A protein surface that mixes hydrocarbon with charge poses a double problem: a binder must cover the nonpolar side chains while accommodating the charged and polar groups around them. The target here, a YdbL family protein from a Rhodospirillaceae bacterium, offers such a surface, a largely helical patch of leucine, valine and alanine bordered by lysines, glutamates and asparagines. All structures and binding outcomes described here are computed, not measured.

Target sequence: MTMLSSDLSRRSVLALLAAVPVSIALYRPAAAQSLDEARSQGYLGERPDGYVAKHDPASPGWVDGLMVDINEQRRAKYSELAVNNGTSLEAVEIVAGEKIIENLAPGSYYMDAAGNWMQK

Starting binder, an 89-residue miniprotein: DKLKKKKKELIQKEMIKSLIDIEEAEEDPSPKNLKKVKEAYNFLNKLGSAENLSDLGFSEKQIKIYKKAGKRAKKVVKKYPKTIKKYIQ

Here is the predicted structure of the unmutated complex.
Amino acid sequence: MTMLSSDLSRRSVLALLAAVPVSIALYRPAAAQSLDEARSQGYLGERPDGYVAKHDPASPGWVDGLMVDINEQRRAKYSELAVNNGTSLEAVEIVAGEKIIENLAPGSYYMDAAGNWMQK
Amino acid sequence: DKLKKKKKELIQKEMIKSLIDIEEAEEDPSPKNLKKVKEAYNFLNKLGSAENLSDLGFSEKQIKIYKKAGKRAKKVVKKYPKTIKKYIQ
């Protein structure tokens, strides 16, 4: 009903920022739910530039498709923010990465600046 | 001069964080997200009263975006006063 523009926009934002409030379950996109699962299982971790990467190379096959989808959505959002703020895509990516890693649940994986895997 | 460049970089970094926090709270006004927008609003208020952004090298276009961000943050904070009062200082 309201799916043509507002639902797509909300879906993109939630997937990029990786937080889906339980109280808004009707608007929970499948990609954001699957990302929460992949991060909690240690299949995907967060890079300092705001993109996900495979932490566990033995991850199930669905994780590869999820990673591509999440990173495409994030790049699109970061590009939009860069244009709207008159700044480079790279600057937005770094800031977004910091925010995402700062807000990760305990036990989730992330990469430090040197490319080493760390755990929250 | 080097100090001005570093100050501009720090302000720009915090501004980008603020814009992301504002957009997130506009879509999902949870207590966690509203706390971040309250912090963004406080930062944007201090910035507008304490700094001459043009002297720091921000363009007129960037300054307009930042002023609009302050208004957006204020609108979000004022829209959810009970949540702010109950869960956030």

The binder engages mainly through its first helix. Its Ile16 rests on the target's Ala91, Val92 and Val95, and its Ile20 on the target's Leu81, Ala96 and Lys99. Around them, binder Lys13 pairs with target Glu98, Glu23 with target Lys77, and both Asp21 and Glu24 with target Lys99. Every edit is made to the binder, and each trial is compared with the reference, the best design up to that point.

Trial 1 is Lys17Arg, and its predicted effect on target engagement is negligible. Lys17 lies against the target's Val95 and Lys99. Arginine gives up Val95 but forms a salt bridge to target Glu102, while binder Glu23 ends up near the like-charged target Glu80. Gains and losses may cancel, and the reference stays.

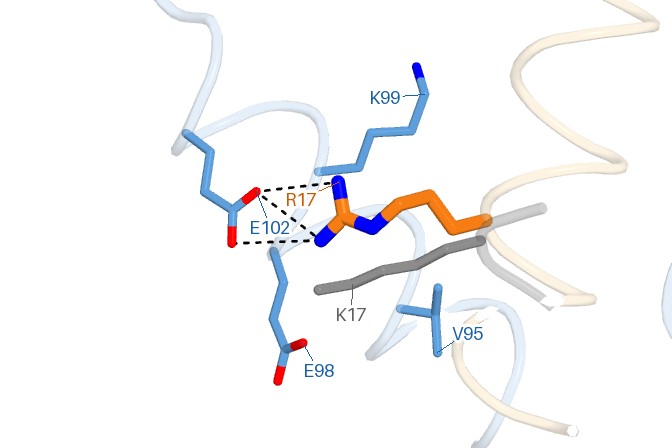
Lys17Arg beside target Val95, Glu98, Lys99 and Glu102, with the old side chain gray, the new one orange and target residues blue, as in all the close-ups. Here and below, any dashes link polar atoms that lie close in one sampled model; the discussion ignores those that don't recur across predictions.

In trial 2, Glu23Val + Glu24Asp appears neutral for computed binding. Val23 loses the salt bridge to target Lys77 and only grazes that residue and Leu81, but in a shifted pose Asp24 pairs with both Lys77 and Lys99. One acid seems to cover for two. The pair is not kept.

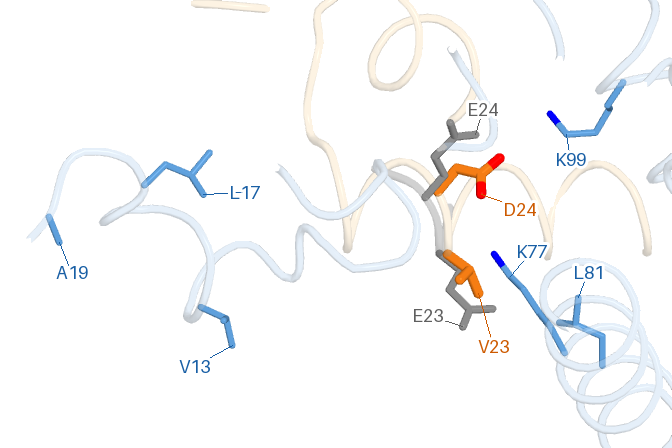
Glu23Val + Glu24Asp with target Lys77, Leu81 and Lys99.

Trial 3 builds Leu19Lys from the reference, and the variant is predicted to be much the weaker binder. Leu19 sits against target Asn85, whereas lysine yields no reliable pose. A long, charged side chain plausibly fits poorly so close to the target's helix.

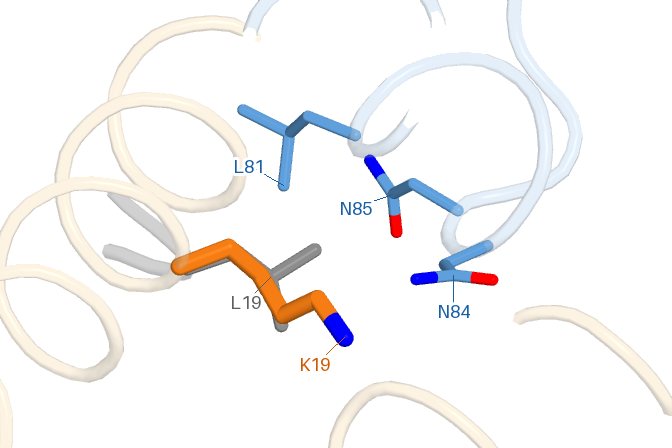
Leu19Lys near target Leu81, Asn84 and Asn85.

For Glu23Lys, trial 4, the model expects binding to fall. The complex can no longer be placed with confidence. The likely cause is that a salt bridge to target Lys77 gives way to two positive charges facing each other.

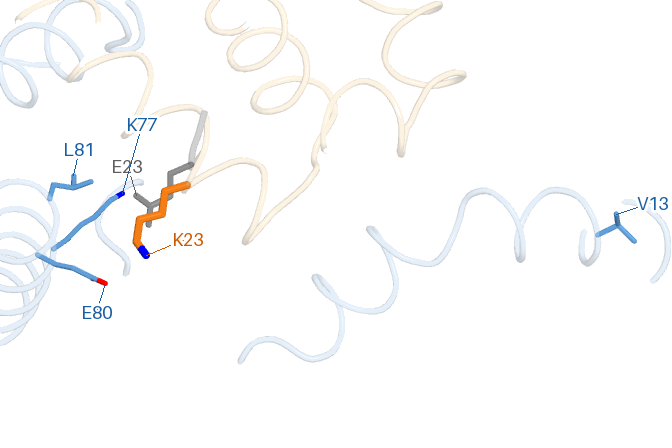
Glu23Lys near target Lys77, Glu80 and Leu81.

According to the prediction, Leu19Ser in trial 5 binds better than the reference. Where leucine merely leaned on target Asn85, serine makes a hydrogen bond to it. A small hydroxyl group appears to suit this amide, even though binder Lys17 slips off target Lys99 and Ile20 off Ala96. This variant becomes the reference.

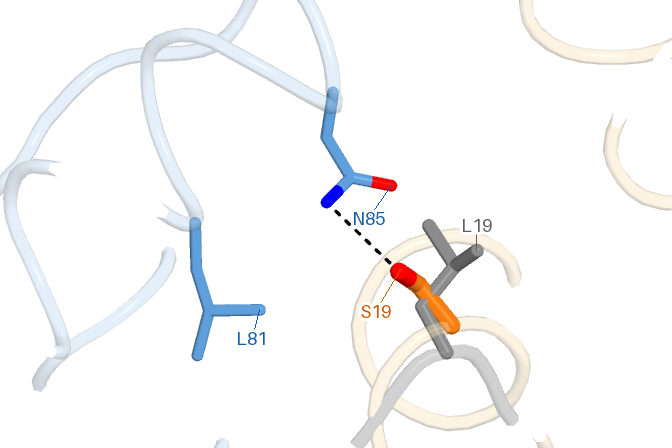
Leu19Ser with target Leu81 and Asn85.

Relative to the reference, Lys36Asp + Gln62Asp in trial 6 is predicted to favor complex formation. Lys36, on the binder's second helix, sat close to target Lys99, and aspartate removes that like-charge pairing while making only light contact. On the third helix, Asp62 loses glutamine's hydrogen bond to the backbone of target Gly86. The pose shifts, returning Ile20 to target Ala96 and bringing Glu23 against Lys77 and near Glu80. Relief of repulsion is a reasonable explanation, but neither edit is tested alone. Both are carried forward.

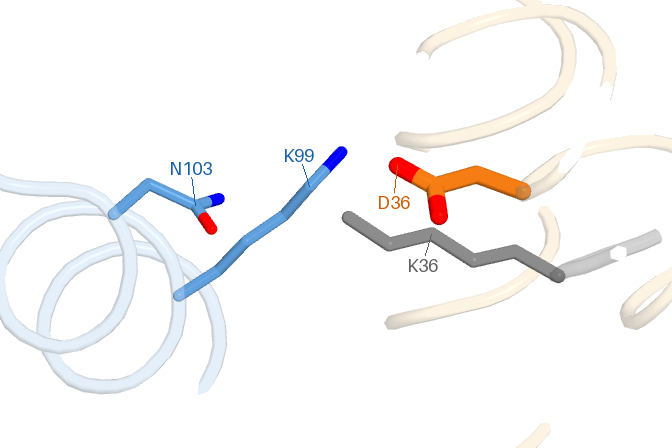
Lys36Asp with target Lys99 and Asn103.

Trial 7 is Ile16Phe, and predicted engagement is sharply reduced. Isoleucine nestles among the target's Thr87, Ala91, Val92 and Val95. The larger ring leaves Ala91 and reaches Leu81 and Asn85, and as the binder moves, Ile20 loses Ala96 and Asp21 loses its salt bridge to Lys99. The extra bulk probably displaces the helix from its seat.

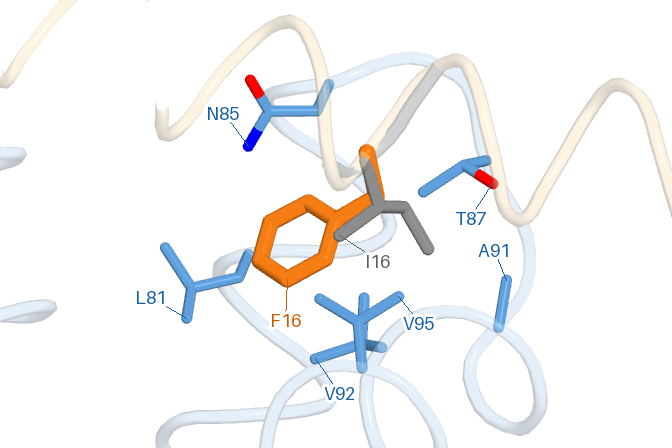
Ile16Phe among target Leu81, Asn85, Thr87, Ala91, Val92 and Val95, with the old binder laid onto the new pose.

In trial 8, Asp21Tyr + Lys32Gly appears to compromise modelled binding severely. Tyrosine lies against target Lys99 but cannot replace aspartate's salt bridge. Glycine loses the faint contact of Lys32 with target Asn103 and may also loosen the second helix. The pose shifts, and either edit could be responsible.

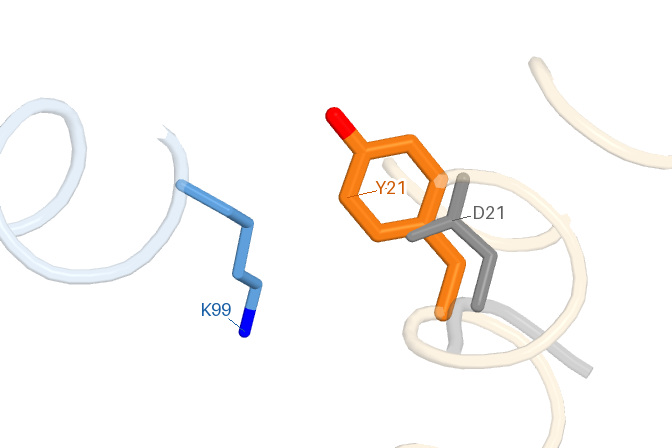
Asp21Tyr beside target Lys99.

The Lys13Ala + Arg72Lys variant of trial 9 is predicted to be a far weaker binder than the reference. Alanine abandons the salt bridge to target Glu98 and just brushes Val95, and the pose changes. Position 72 has no stable target contact with either residue, so the lost ion pair is the likelier cause, though it is not isolated.

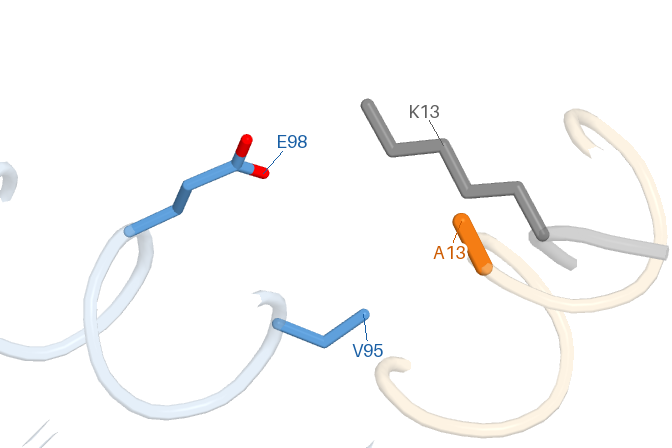
Lys13Ala with target Val95 and Glu98.

For Ser19His, trial 10, the model expects binding to drop. Histidine keeps the hydrogen bond to target Asn85 and adds close contact with it, while binder Glu23 slides from Lys77 toward Leu81. The hydrogen bond is evidently not enough. Considering leucine, lysine and histidine together, small size seems to matter here.

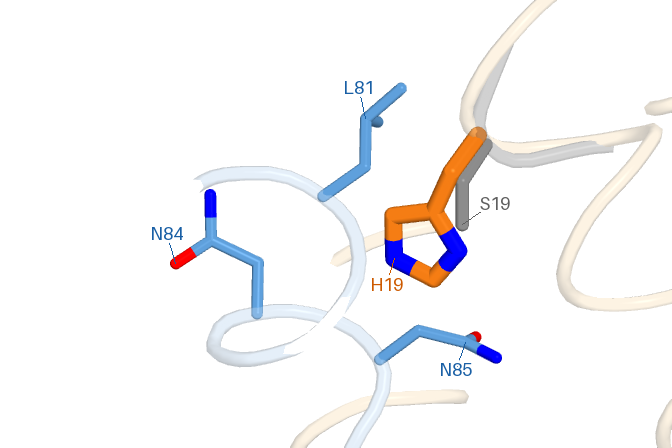
Ser19His near target Leu81, Asn84 and Asn85.

The prediction for trial 11 has Gln12Leu + Lys13Arg binding worse than the reference. Arginine preserves the salt bridge to target Glu98 and adds contact with Val95, and position 12 has no lasting target contact before or after. The pose shifts, but the contacts do not explain the loss.

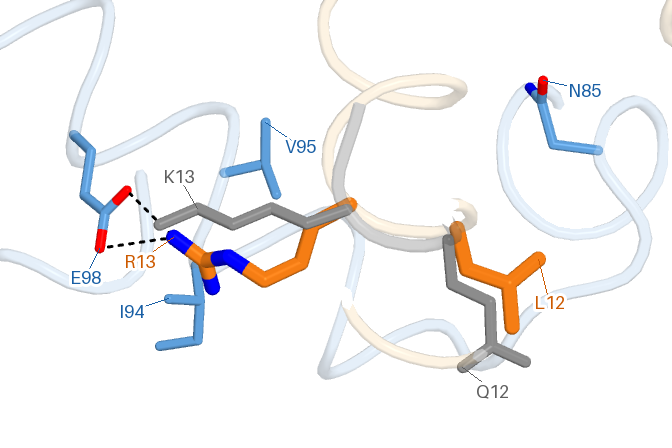
Gln12Leu + Lys13Arg with target Asn85, Ile94, Val95 and Glu98.

Relative to the reference, Glu23Asn in trial 12 is predicted to disfavor the complex strongly. Glu23 both lies along target Lys77 and pairs with its charge, despite the nearby Glu80. With asparagine, no dependable pose emerges. A short, neutral amide presumably replaces neither the charge nor the nonpolar contact.

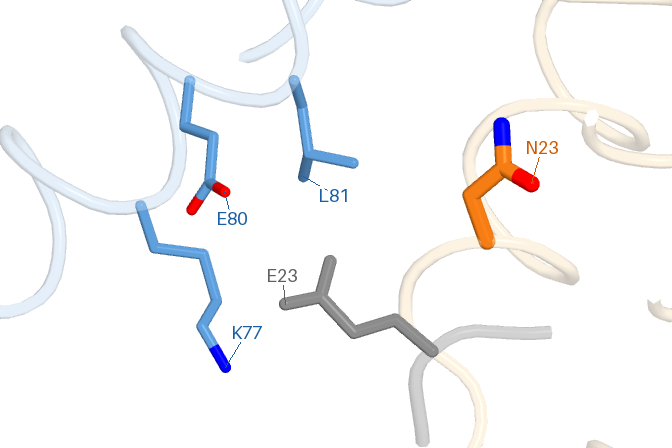
Glu23Asn near target Lys77, Glu80 and Leu81, with the variant laid onto the earlier design's pose.

Trial 13 is Ile16Ala + Ile20Leu, and predicted engagement is greatly reduced. Ala16 retains the target's Ala91 and Val92 but loses Thr87 and Val95. Leu20 keeps Val95 and trades Ala96 for Leu81 and Lys99 as the binder repositions. The nonpolar center probably fits less snugly, although the two edits cannot be separated.

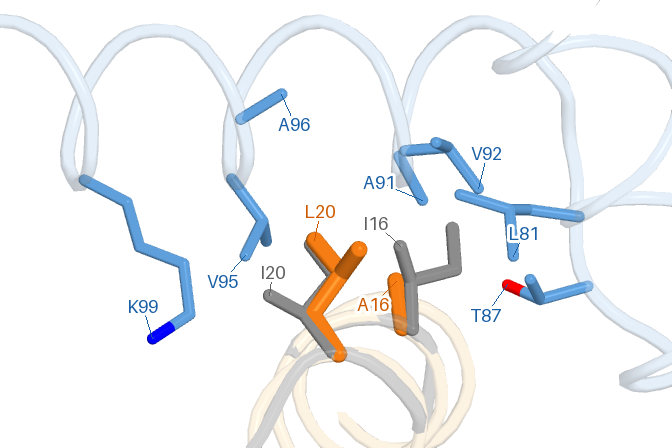
Ile16Ala + Ile20Leu among target Leu81, Thr87, Ala91, Val92, Val95, Ala96 and Lys99, with the old binder laid onto the new pose.

In trial 14, Lys32Leu appears to undermine computed binding badly. Lys32 makes only glancing contact with target Asn103, yet leucine leaves the complex without a trustworthy pose. So slight a contact does not account for so large a change.

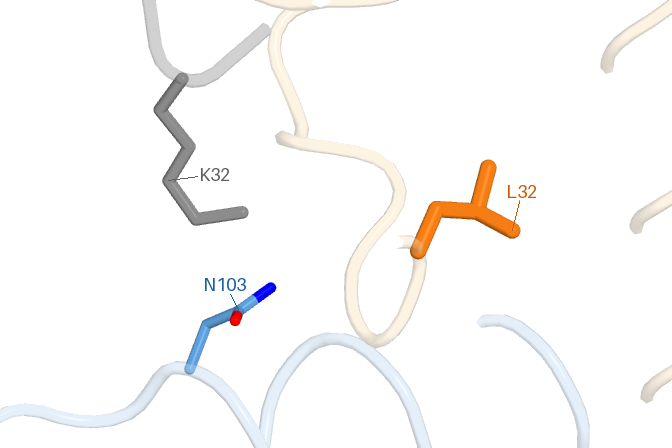
Lys32Leu beside target Asn103, with the variant laid onto the earlier design's pose.

Trial 15 builds Lys17Arg from the present reference, and the variant is predicted to be the stronger binder. Lys17 now only skims target Val95. Arginine lies across Val95 and Lys99 and forms a salt bridge to Glu102, apparently outweighing its closeness to the charge of Lys99. Binder Lys13 also gains contact with Val95. In trial 1 the same edit exchanged one contact for another, whereas here it adds contacts, which may explain the difference. It joins the reference.

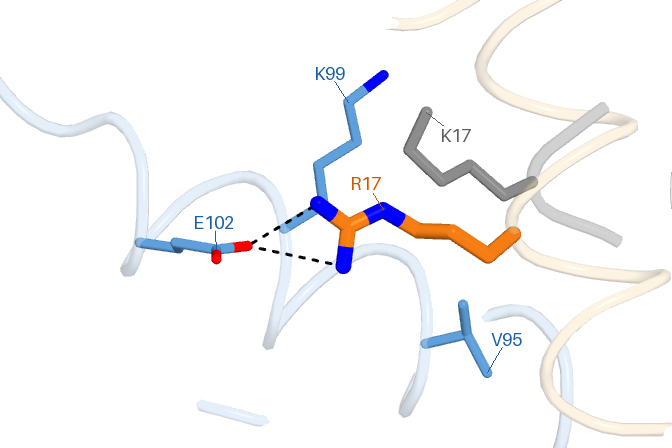
Lys17Arg with target Val95, Lys99 and Glu102.

For Met15Glu, trial 16, the model expects binding to fall steeply. Met15 has only marginal contact with target Asn85, and glutamate gives no credible pose. The contacts offer little explanation, though a new charge could disturb the binder's own packing.

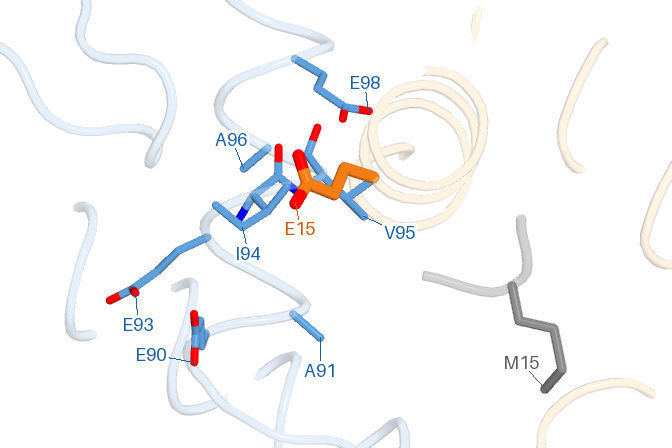
Met15Glu with target residues including Glu90, Glu93 and Glu98, the variant laid onto the earlier design's pose.

According to the prediction, Lys32Tyr + Ile65Asn in trial 17 binds less well than the reference. Lys32 by now hydrogen-bonds to target Asn103, and tyrosine loses that link. Ile65, on the third helix, rests against target Asn85, whereas asparagine scarcely reaches Asn85 and Gly86. The pose moves, and either loss may contribute.

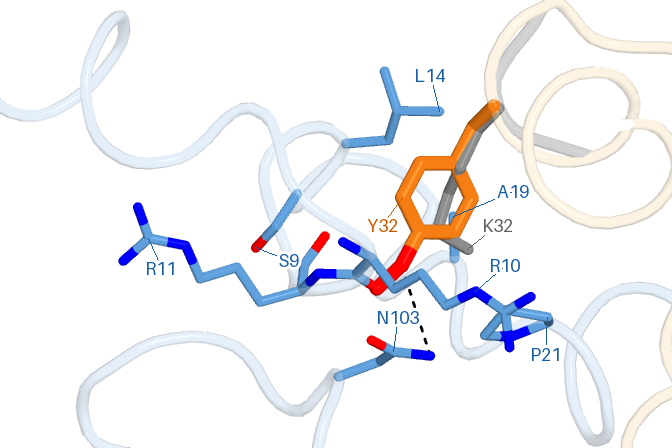
Lys32Tyr with target Arg10, Arg11 and Asn103 among others, the old binder laid onto the new pose.

Relative to the reference, Glu26Asp + Asp28Glu in trial 18 is predicted to disfavor complex formation heavily. Neither original residue holds a target contact and both charges are conserved, yet the pose becomes uncertain. Contacts cannot explain this. The edits may perturb the end of the first helix and the loop after it.

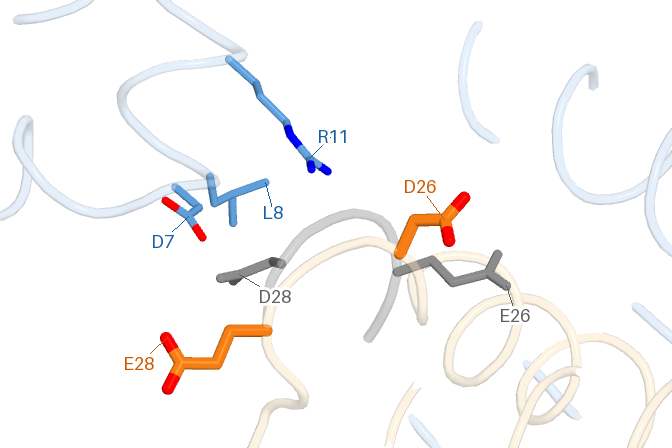
Glu26Asp + Asp28Glu with target Asp7, Leu8 and Arg11, the variant laid onto the earlier design's pose.

Trial 19 is Glu23Val + Glu24Asp, and predicted engagement is improved. In this reference, Glu23 lies against target Lys77 without a salt bridge and sits near Glu80. Valine removes that like-charge pairing and settles on Leu81, while Asp24 pairs with both Lys77 and Lys99, where Glu24 reached only Lys99. Binder Lys13 loses Val95 and Lys32 loses its bond to Asn103. Compared with trial 2, valine makes firmer contact and there is repulsion to relieve, which may be why the pair now helps. Both edits are kept.

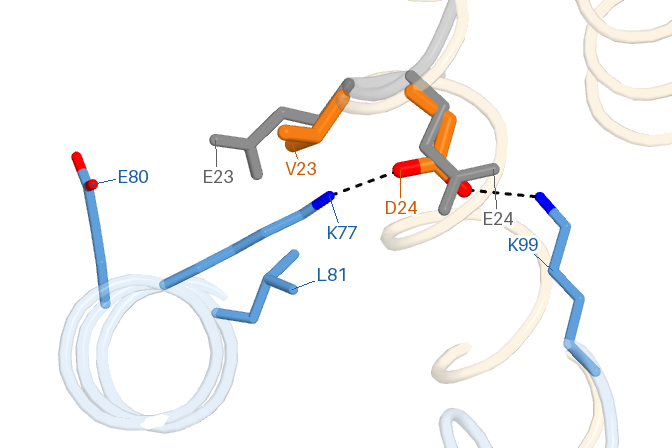
Glu23Val + Glu24Asp with target Lys77, Glu80, Leu81 and Lys99.

The best design therefore carries Lys17Arg + Leu19Ser + Glu23Val + Glu24Asp + Lys36Asp + Gln62Asp. It is predicted to bind far better than the starting design, with a confidently modelled interface.

Its sequence is: DKLKKKKKELIQKEMIRSSIDIVDAEEDPSPKNLKDVKEAYNFLNKLGSAENLSDLGFSEKDIKIYKKAGKRAKKVVKKYPKTIKKYIQ

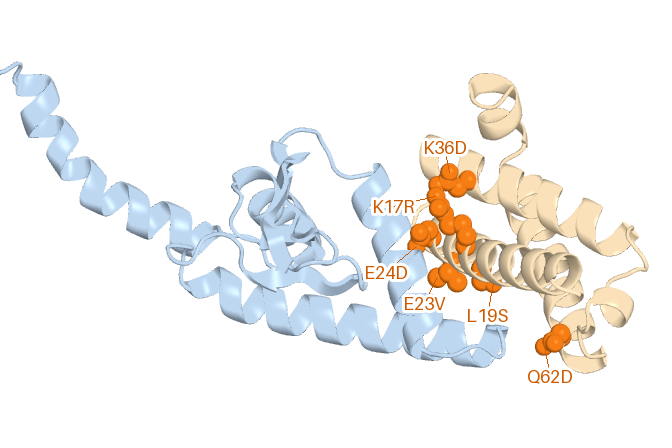
The whole final complex, target pale blue and binder pale orange, with side chains that differ from the start as orange spheres.

For this target, the predictions favor a closely fitted nonpolar center: isoleucine at binder position 16 over the target's Thr87, Ala91, Val92 and Val95, and another at 20 over Val95 and Ala96. At target Asn85 they favor a small hydrogen-bonding residue, Ser19, with Ile65 alongside. Valine at 23 suits target Leu81 when accompanied by Asp24.

Around that center, they favor complementary charge. Binder Lys13 and Arg17 meet target Glu98 and Glu102. Binder Asp21, Asp24 and Asp36 pair with target Lys99, and Asp24 and Glu27 with Lys77. The predictions argue against an aromatic ring at 16, larger side chains at 19, lysine or asparagine at 23, and positive charge crowding the target's lysines without a compensating partner. They also favor leaving Met15, Lys32 and the Glu26 and Asp28 pair alone, since positions with little or no target contact can still matter.